Researcher: How does an antibody grip a surface that mixes greasy side chains with charges that are costly to strip of water? That is the problem on the ribosomal silencing factor RsfS.

The target is: MSTHQSLAWALKAANAAEAKKGEDILILDMQDVTLVADYFVIVSGHNVIQVESIADAVEEALAEFGAELLHRSGRDRAHWVLLDYGSVVVHVFTDQERVYYNLERLWGDARWVPRKEAATIGGHVPPGSLAPS

The starting Fv is: VH: EVQLQQPGPVLVKPGPSVKISCKASGFDIAYYIIHWVKQSHGKSLEWIGLVYLVKDKIYYNQQFKGKATLTVDTSSSTAYMDLNSLTSEDSAVYYCTREDELILQFDVWGTGTTVTVSS VL: QIVLTQSPALMAASPGEKVTITCSVSSSDKPIVIHWYQQKSETSPKPWIYGASNLASGVPVRFSGSGSGTSYSLTISSMEAEDAATYYCQQTSKDSITFGGGTKLEIK

Predicted starting complex, target first:
């Protein structure tokens, strides 16, 4: 799978999470950091119910986009849900669980991809669209 | 309870091979990266390679290509490392270990298998 | 290949002393994630510090980690007898996983 497709999947996941009121949404470029994935998408929800709702929305959105879910795991009694799409891994945390991991310090040396930059690389307008107003 | 269980010490002759098992309990081995690490007497830890079954990935440290072969049997929840063409340089403690999915640290270590290749 | 150089290779400390162990990293163009492990005699390594500065579960608060770039350290604010062990730093990057040579810490 190409790097551009991976980033498009990460962006789609981030947008789906935002639509379900997910917060502190990050796309991390993991390509030179690990063999696990090309991108991590990190999302916060306020509680376990919202975490599950965000995870369900991400899964639905990526399935519509043609991405195959390899594995879904509910760790720490669903305070942390992991969605593994191979090159993209989505982590959805409760606020409580996310604070525990101190992600800013943990991944401070990894590049955070701004969502507008991701949209430029991974997204496009279909041919034949009317000129933008 | 999350565990990786390995066999106890083995004594082998130079030349043939040895296969070391690493049985996972408390988690599904197919969804985790399993690494193998060598610890020789008086030396540091050396990374041998990894297997990640769900993503169909196997990677080897260049120094261990041709020496080690890594496999996983999901039906028995067991990872294996086969060391071939044994010499005294292969005498060491061998660990399997699991990589955490988020922090990427080796969070669960096997019990270790001491391999002694008689000279 | 990224080389990790730990210093000192061997040291001893009295109970209550501050201990600092260092891990120097060869230069690299790629992001570096540094982890620390504790290993006691005849046991498997244990996760101790992850991401340079975060304590693994169950690790006493007298331990801390710091550093960035090519220089990292593990510090024990007040040595206790149970802290006698060998400590290893590790870097993880794509296609390269290496360990430092270890620092054996003994109690006086």
């Amino acid at each position: 799978m190409s790097t551009h497709q991976s980033l498009a999947w990460a962006l789609k996941a981030a947008n789906a999470a935002e639509a379900k009121k997910g917060e502190d949404i990050l796309i991390l470029d993991m390509q030179d950091v690990t063999l696990v994935a090309d991108y991590f998408v990190i999302v916060s929800g306020h509680n376990v119910i919202q975490v599950e709702s965000i995870a369900d929305a991400v899964e639905e959105a990526l399935a519509e986009f043609g991405a195959e879910l390899l594995h879904r795991s509910g760790r720490d009694r669903a305070h942390w849900v992991l969605l593994d799409y191979g090159s993209v891994v989505v982590h959805v945390f409760t606020d409580q669980e996310r604070v525990y991991y101190n992600l800013e310090r943990l991944w401070g040396d990894a590049r955070w991809v701004p969502r507008k930059e991701a949209a430029t690389i991974g997204g496009h307008v279909p041919p034949g669209s009317l000129a933008p107003s | 309870e999350v565990q990786l269980q390995q066999p106890g010490p083995v004594l082998v002759k130079p030349g043939p091979s040895v296969k070391i098992s690493c049985k996972a309990s408390g988690f599904d081995i197919a969804y985790y990266i399993i690494h193998w690490v060598k610890q020789s007497h008086g030396k540091s830890l050396e990374w041998i390679g990894l297997v990640y079954l769900v993503k169909d990935k196997i990677y080897y440290n260049q120094q261990f290509k041709g020496k080690a072969t890594l496999t996983v049997d999901t039906s028995s929840s067991t990872a294996y490392m086969d060391l071939n063409s044994l010499t005294s340089e292969d005498s060491a403690v061998y660990y399997c270990t699991r990589e955490d999915e988020l922090i990427l640290q080796f969070d669960v270590w096997g019990t270790g298998t001491t391999v002694t290749v008689s000279s | 290949q990224i080389v990790l150089t730990q210093s000192p290779a061997l040291m001893a400390a009295s109970p209550g002393e501050k201990v600092t162990i260092t891990c120097s990293v060869s230069s690299s163009d790629k992001p570096i994630v540094i982890h620390w492990y504790q290993q006691k005699s005849e046991t498997s390594p244990k996760p101790w510090i992850y991401g340079a500065s975060n304590l693994a579960s169950g690790v006493p608060v007298r331990f801390s980690g710091s550093g960035s770039g090519t220089s990292y350290s593990l510090t024990i604010s007040s040595m206790e007898a149970e802290d006698a062990a060998t400590y290893y730093c590790q870097q993880t990057s794509k296609d390269s996983i290496t360990f430092g040579g270890g620092t054996k810490l003994e109690i006086k």

Modeller: These structures and binding effects, however plausible, are computed rather than measured. Numbering runs sequentially along each chain. Antibody residues are marked VH or VL; unmarked residues are the target's.

Researcher: The first trial is VH E99D with VL K30D/S57E. VH Glu99 grazes Thr34 and Val36, VL Lys30 salt-bridges Asp32, and VL Ser57 has no lasting contact. Is this variant a poorer binder?

Modeller: Yes, it is predicted to be poorer. VL Glu57 brushes Tyr100, neither new aspartate holds the target, and the salt bridges to Arg75 disappear. Putting a negative charge near Asp32 probably contributes.

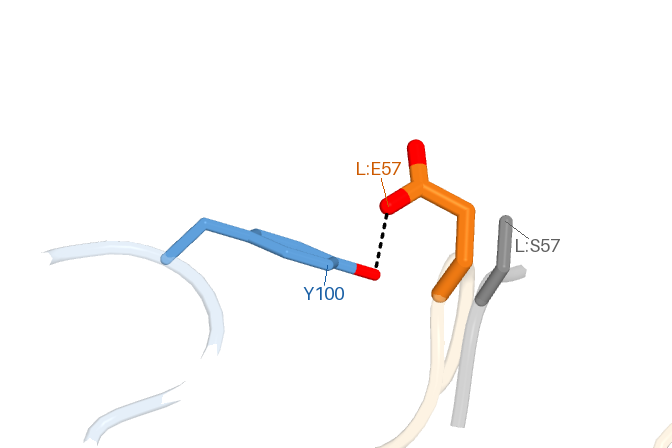
VL S57E near Tyr100, with the old side chain gray, the new one orange and target residues blue. Throughout, dashed lines are the polar contacts of just the one model drawn; only those that persist from model to model count as bonds in the text.

Researcher: VL Pro31 rests against Asp32, Val33 and Asp109. Does VL K30Y/P31N/S57M hurt or help?

Modeller: It hurts predicted binding. VL Asn31 hydrogen-bonds to the Asp109 backbone and VL Met57 brushes Tyr100, but VL Tyr30 only skims Asp32. The new bond may not repay the lost charge pairing.

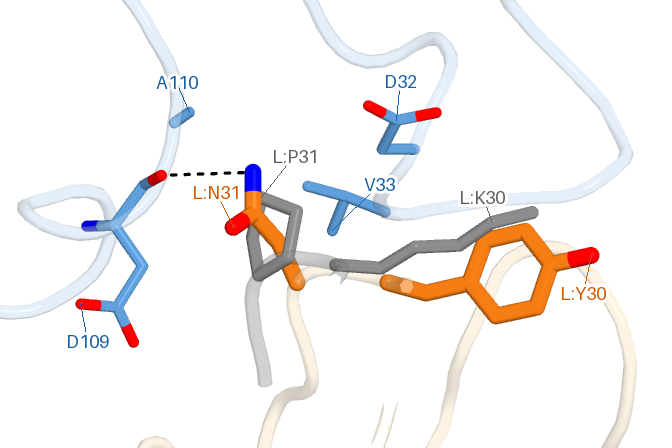
VL K30Y/P31N with Asp32, Val33 and Asp109.

Researcher: VH Val54 touches Leu70, and VL Lys94 lies along Gln31, Asp32 and Leu35. Which way, if any, would VH V54L with VL K94R move binding?

Modeller: Predicted binding stays put, so the start remains the working design. VH Leu54 adds His71, while VL Arg94 bonds to the target's backbone and salt-bridges Asp38. Contacts lost by VH Asp100 and VL Pro31 may offset these gains.

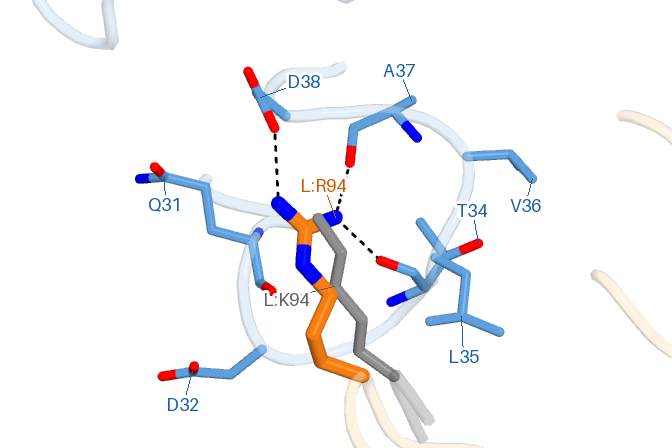
VL K94R beside the loop from Gln31 to Asp38.

Researcher: VH Tyr31 touches His71 and VH Tyr59 touches Leu35. VH Lys55 pairs with Asp84 and bonds to the Val36 and Gly86 backbones. Is VH Y31T/K55M/Y59M a poorer binder?

Modeller: Yes, as modelled. The replacements keep their packing partners, but VH Met55 cannot donate lysine's hydrogen bonds or balance Asp84, which is the likeliest cost.

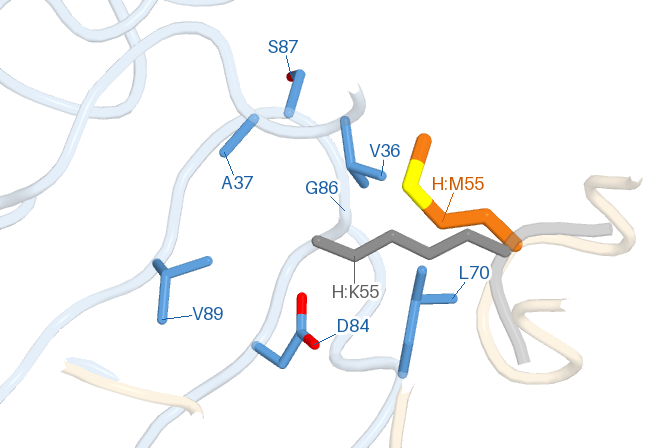
VH K55M with Val36, Asp84 and Gly86.

Researcher: VH Ile33 sits against Val36, and VH Leu50 against Leu35. Say whether VH I33L/L50R hurts or helps.

Modeller: It is predicted to hurt. Both partners are retained, so the contacts don't explain it.

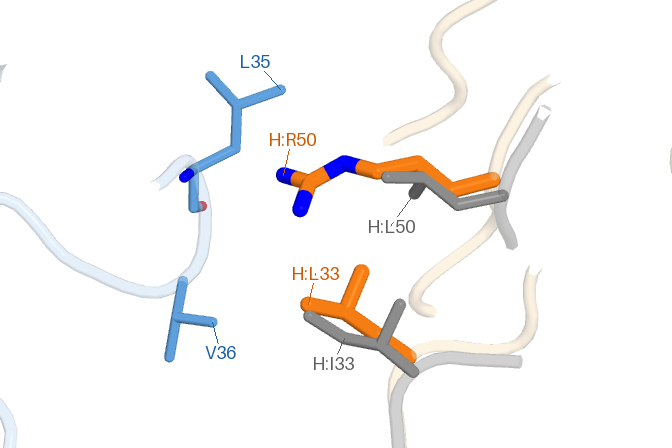
VH I33L/L50R with Leu35 and Val36.

Researcher: VL Ser93 grazes Asp32 and Val33, on the loop that VL Lys94 touches. In what direction would VL S93L/K94Q move binding?

Modeller: Downward, by prediction. VL Leu93 hardly reaches Asp32, while VL Gln94 bonds to the Gln31 backbone and meets Thr34 and Leu35. Removing a positive charge beside this acidic loop plausibly matters.

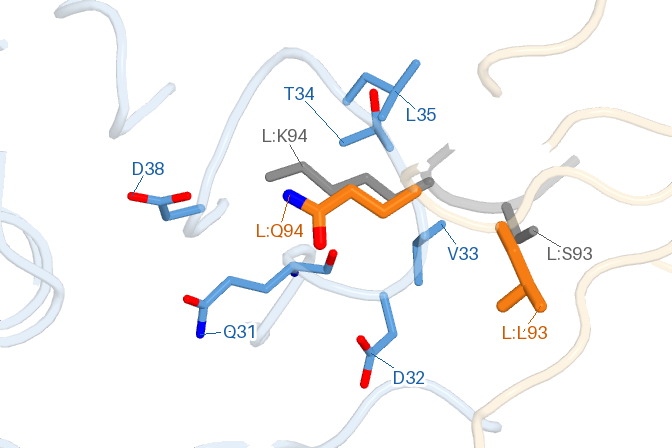
VL S93L/K94Q with Gln31, Asp32, Thr34 and Leu35.

Researcher: VH Asp100 salt-bridges Arg75, and VH Leu102 nestles among Trp80, His91, Phe93, Tyr101 and Leu103. Is VH D100H/L102I with VL K94R a poorer binder?

Modeller: No, it is predicted to be better, and becomes the working design. VH His100 lies against Trp80 and Tyr101, VH Ile102 reaches Phe40, and VL Arg94 engages Asp38 and the backbones of Gln31, Thr34 and Ala37. Fuller coverage of the aromatic patch may help, though no mutation is isolated.

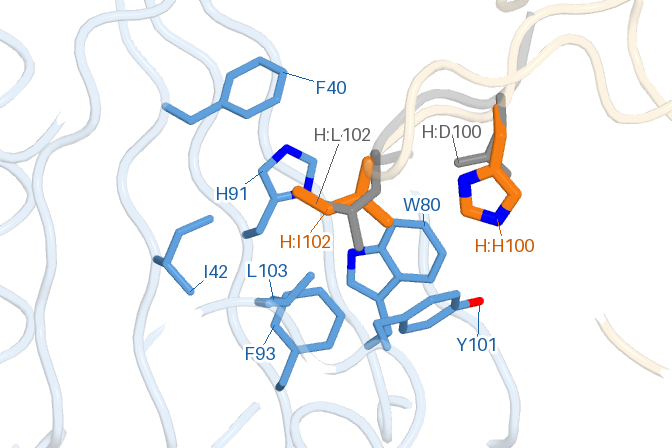
VH D100H/L102I with Phe40, Trp80 and Tyr101.

Researcher: VH Lys55 still pairs with Asp84, and VL Val33 touches the target's Val33 and Trp107. Does VH K55H with VL V33L hurt or help?

Modeller: It helps in the predictions, and both mutations join the working design. VH His55 hydrogen-bonds to Asp84 and the Val36 backbone while pressing against both residues. VL Leu33 keeps only Trp107. Histidine's blend of bonding and packing may suit the site, but either mutation could be responsible.

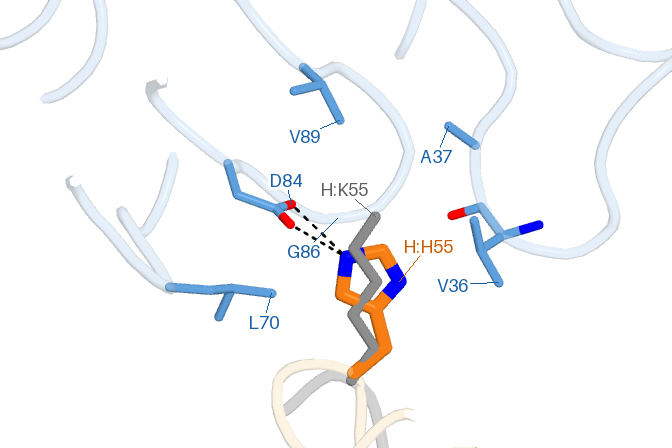
VH K55H with Val36, Asp84 and Gly86.

Researcher: VH Glu101 salt-bridges Arg75 and touches Trp80 and Leu82, while VH Val54 remains on Leu70. Where would VH V54L/E101P move binding?

Modeller: Computed binding stays level, so neither is kept. VH Leu54 adds His71 and Asp84. VH Pro101 loses the salt bridge but preserves the packing, which may be what counts there.

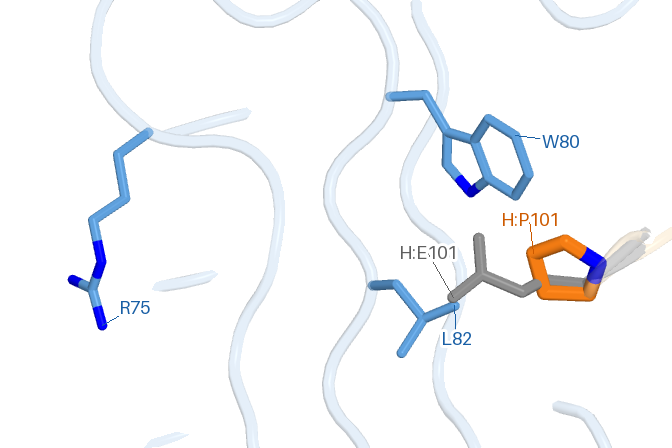
VH E101P with Arg75, Trp80 and Leu82.

Researcher: VH Ile103 spans Tyr101 and Leu106, VL Lys30 touches Asp32, and VL Gly51 skims Leu106. Is VH I103V with VL K30N/G51I poorer than the working design?

Modeller: Yes, weaker binding is expected. VL Ile51 meets Leu106 and Trp107, but VH Val103 loses Leu106 and VL Asn30 leaves Asp32. Hydrogen bonds from VL Tyr50 and VL Ser53 also vanish, perhaps because the added bulk displaces them.

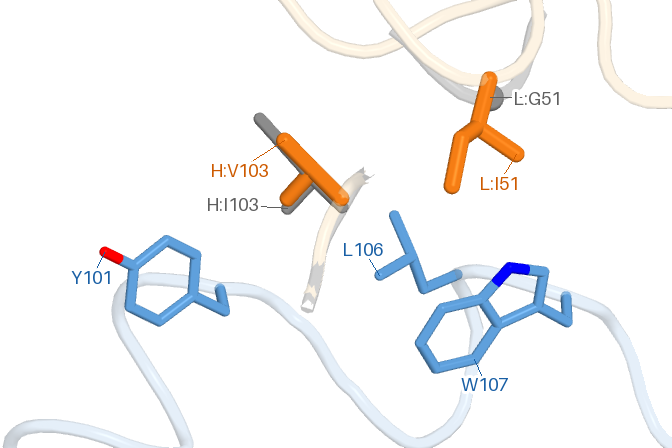
VH I103V and VL G51I with Tyr101, Leu106 and Trp107.

Researcher: VL Thr92 grazes Asp32 and Val33, and VL Asp95 has no stable partner. Say whether VL T92I/D95S with VH V54L hurts or helps.

Modeller: Neither, as predicted, and the working design stands. VH Leu54 again adds His71 and Asp84, apparently to little effect. VL Ile92 just brushes Val33 and VL Ser95 stays free, suggesting both are peripheral.

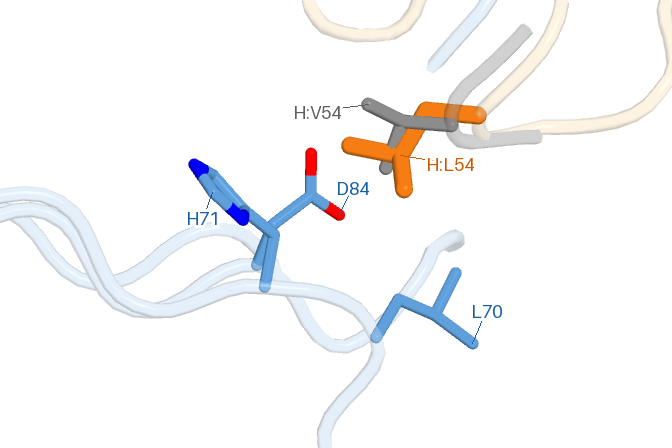
VH V54L with Leu70, His71 and Asp84.

Researcher: VH Ile33 and VH Tyr52 touch Val36, the tyrosine also bonds to Asp84, and VH Ile103 spans Tyr101 and Leu106. Which way would VH I33L/Y52N/I103V move binding?

Modeller: Downward, as computed. VH Leu33 keeps Val36, but VH Asn52 loses Asp84 and VH Val103 loses Tyr101. The shorter side chains seem to lack reach.

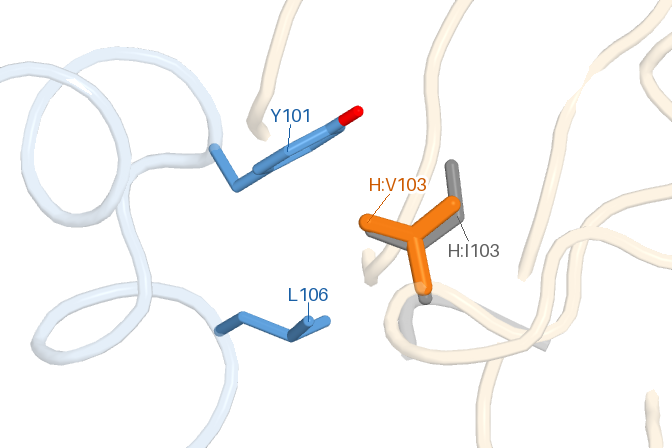
VH I103V with Tyr101 and Leu106.

Researcher: VH E101P with VL D95S replaces the glutamate paired with Arg75 and the unengaged aspartate. Is that a poorer binder?

Modeller: No, it is predicted to be equivalent, and is not adopted. VH Pro101 keeps Trp80 and Leu82, and VL Ser95 finds no partner. That salt bridge again looks dispensable.

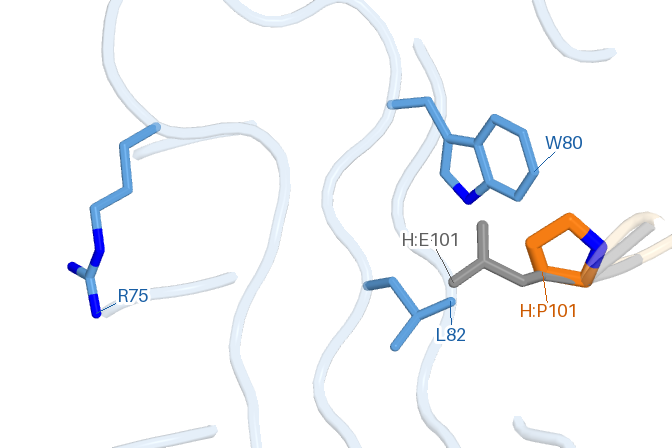
VH E101P beside Arg75, Trp80 and Leu82.

Researcher: VH His55 holds Asp84 and Val36, VL Tyr50 touches Leu106 and bonds to the Tyr101 backbone, and VL Arg94 grips the acidic loop. Does VH H55L with VL Y50L/R94N hurt or help?

Modeller: It hurts modelled binding. Neither leucine retains its predecessor's hydrogen bonding, and VL Asn94 keeps Gln31 and Asp32 but loses Asp38. The missing polar contacts probably share the blame.

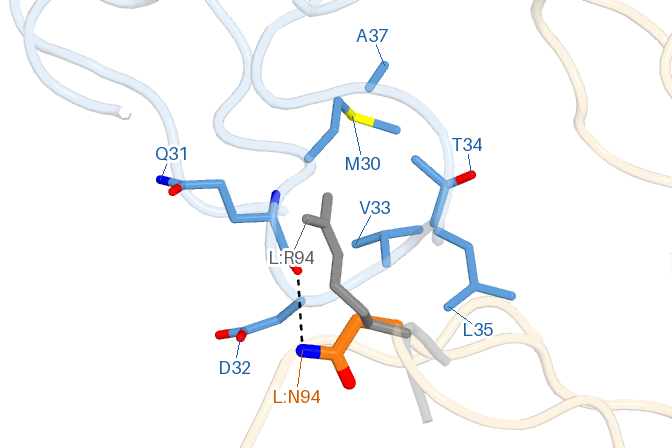
VL R94N with Gln31, Asp32, Thr34 and Ala37.

Researcher: VH Leu50 touches Leu35, and VL Leu33 touches Trp107. In what direction, if any, would VH L50N with VL L33Y move binding?

Modeller: No shift is predicted, and neither is carried forward. VH Asn50 releases Leu35, while VL Tyr33 keeps Trp107 and adds the target's Val33. The effects may cancel, or both may be small.

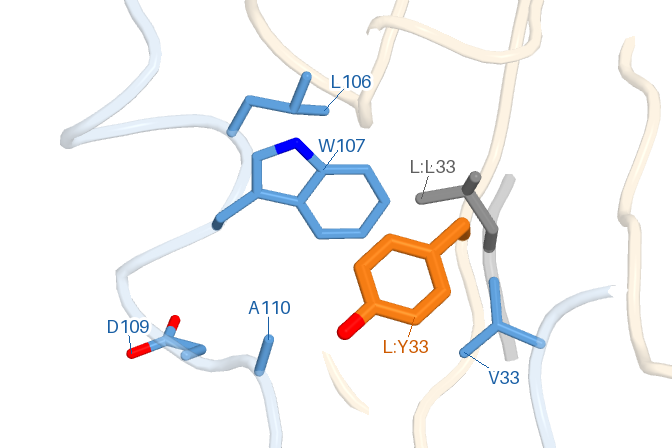
VL L33Y with the target's Val33 and Trp107.

Researcher: VH H55R with VL R94F replaces the partners of Asp84 and Asp38. Is this variant a poorer binder?

Modeller: Yes, the prediction is poorer. VH Arg55 turns to Asp38 and the Leu35 backbone, and VH Tyr52 also loses Asp84. VL Phe94 lies on the loop without arginine's side-chain bonds. Packing alone seems an inadequate substitute.

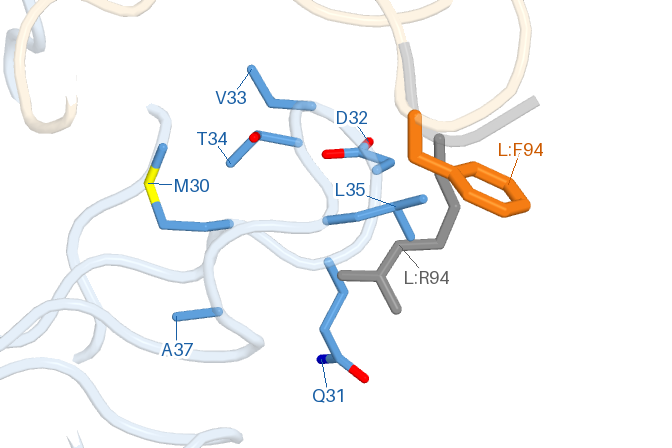
VL R94F with Asp32, Val33 and Leu35.

Researcher: Which design is best overall?

Modeller: The one carrying VH K55H/D100H/L102I and VL V33L/K94R. It is predicted to bind far better than the start, with a confidently modelled interface.

Its sequence is: VH: EVQLQQPGPVLVKPGPSVKISCKASGFDIAYYIIHWVKQSHGKSLEWIGLVYLVHDKIYYNQQFKGKATLTVDTSSSTAYMDLNSLTSEDSAVYYCTREHEIILQFDVWGTGTTVTVSS VL: QIVLTQSPALMAASPGEKVTITCSVSSSDKPILIHWYQQKSETSPKPWIYGASNLASGVPVRFSGSGSGTSYSLTISSMEAEDAATYYCQQTSRDSITFGGGTKLEIK

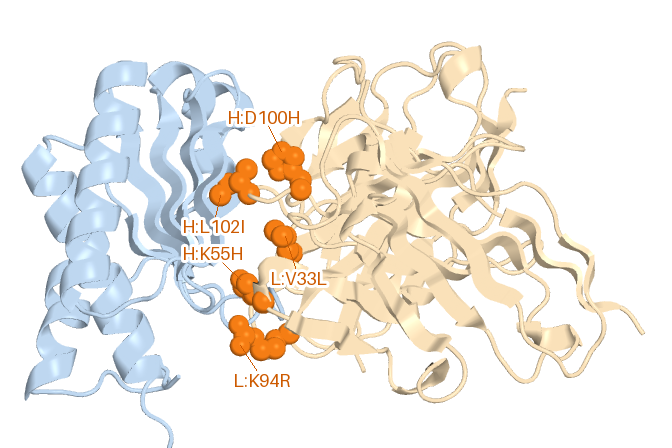
The final complex, with the target pale blue, the binder pale orange and the changed side chains as orange spheres.

Researcher: So what does this target want from a binder?

Modeller: The predictions favor a hydrophobic core with polar anchors, although the mutations come in groups, so individual roles are inferred. VH His100, VH Ile102, VH Ile103 and VH Leu104 cover the patch around Phe40, Trp80, Tyr101, Leu106 and Trp107, with VL Leu33 alongside. Asp84 suits hydrogen-bonding rings, namely VH Tyr52 and VH His55. The acidic loop suits long, positive side chains, as in VL Arg94 and VL Lys30.

They argue against nonpolar residues at VH 55, removing the positive charge at VL 30 or VL 94, shortening VH 52 or VH 103, and the VH I33L/L50R pair. There appears to be more freedom at VH 54, VL 92 and VL 95, and at VH 101 provided its packing survives.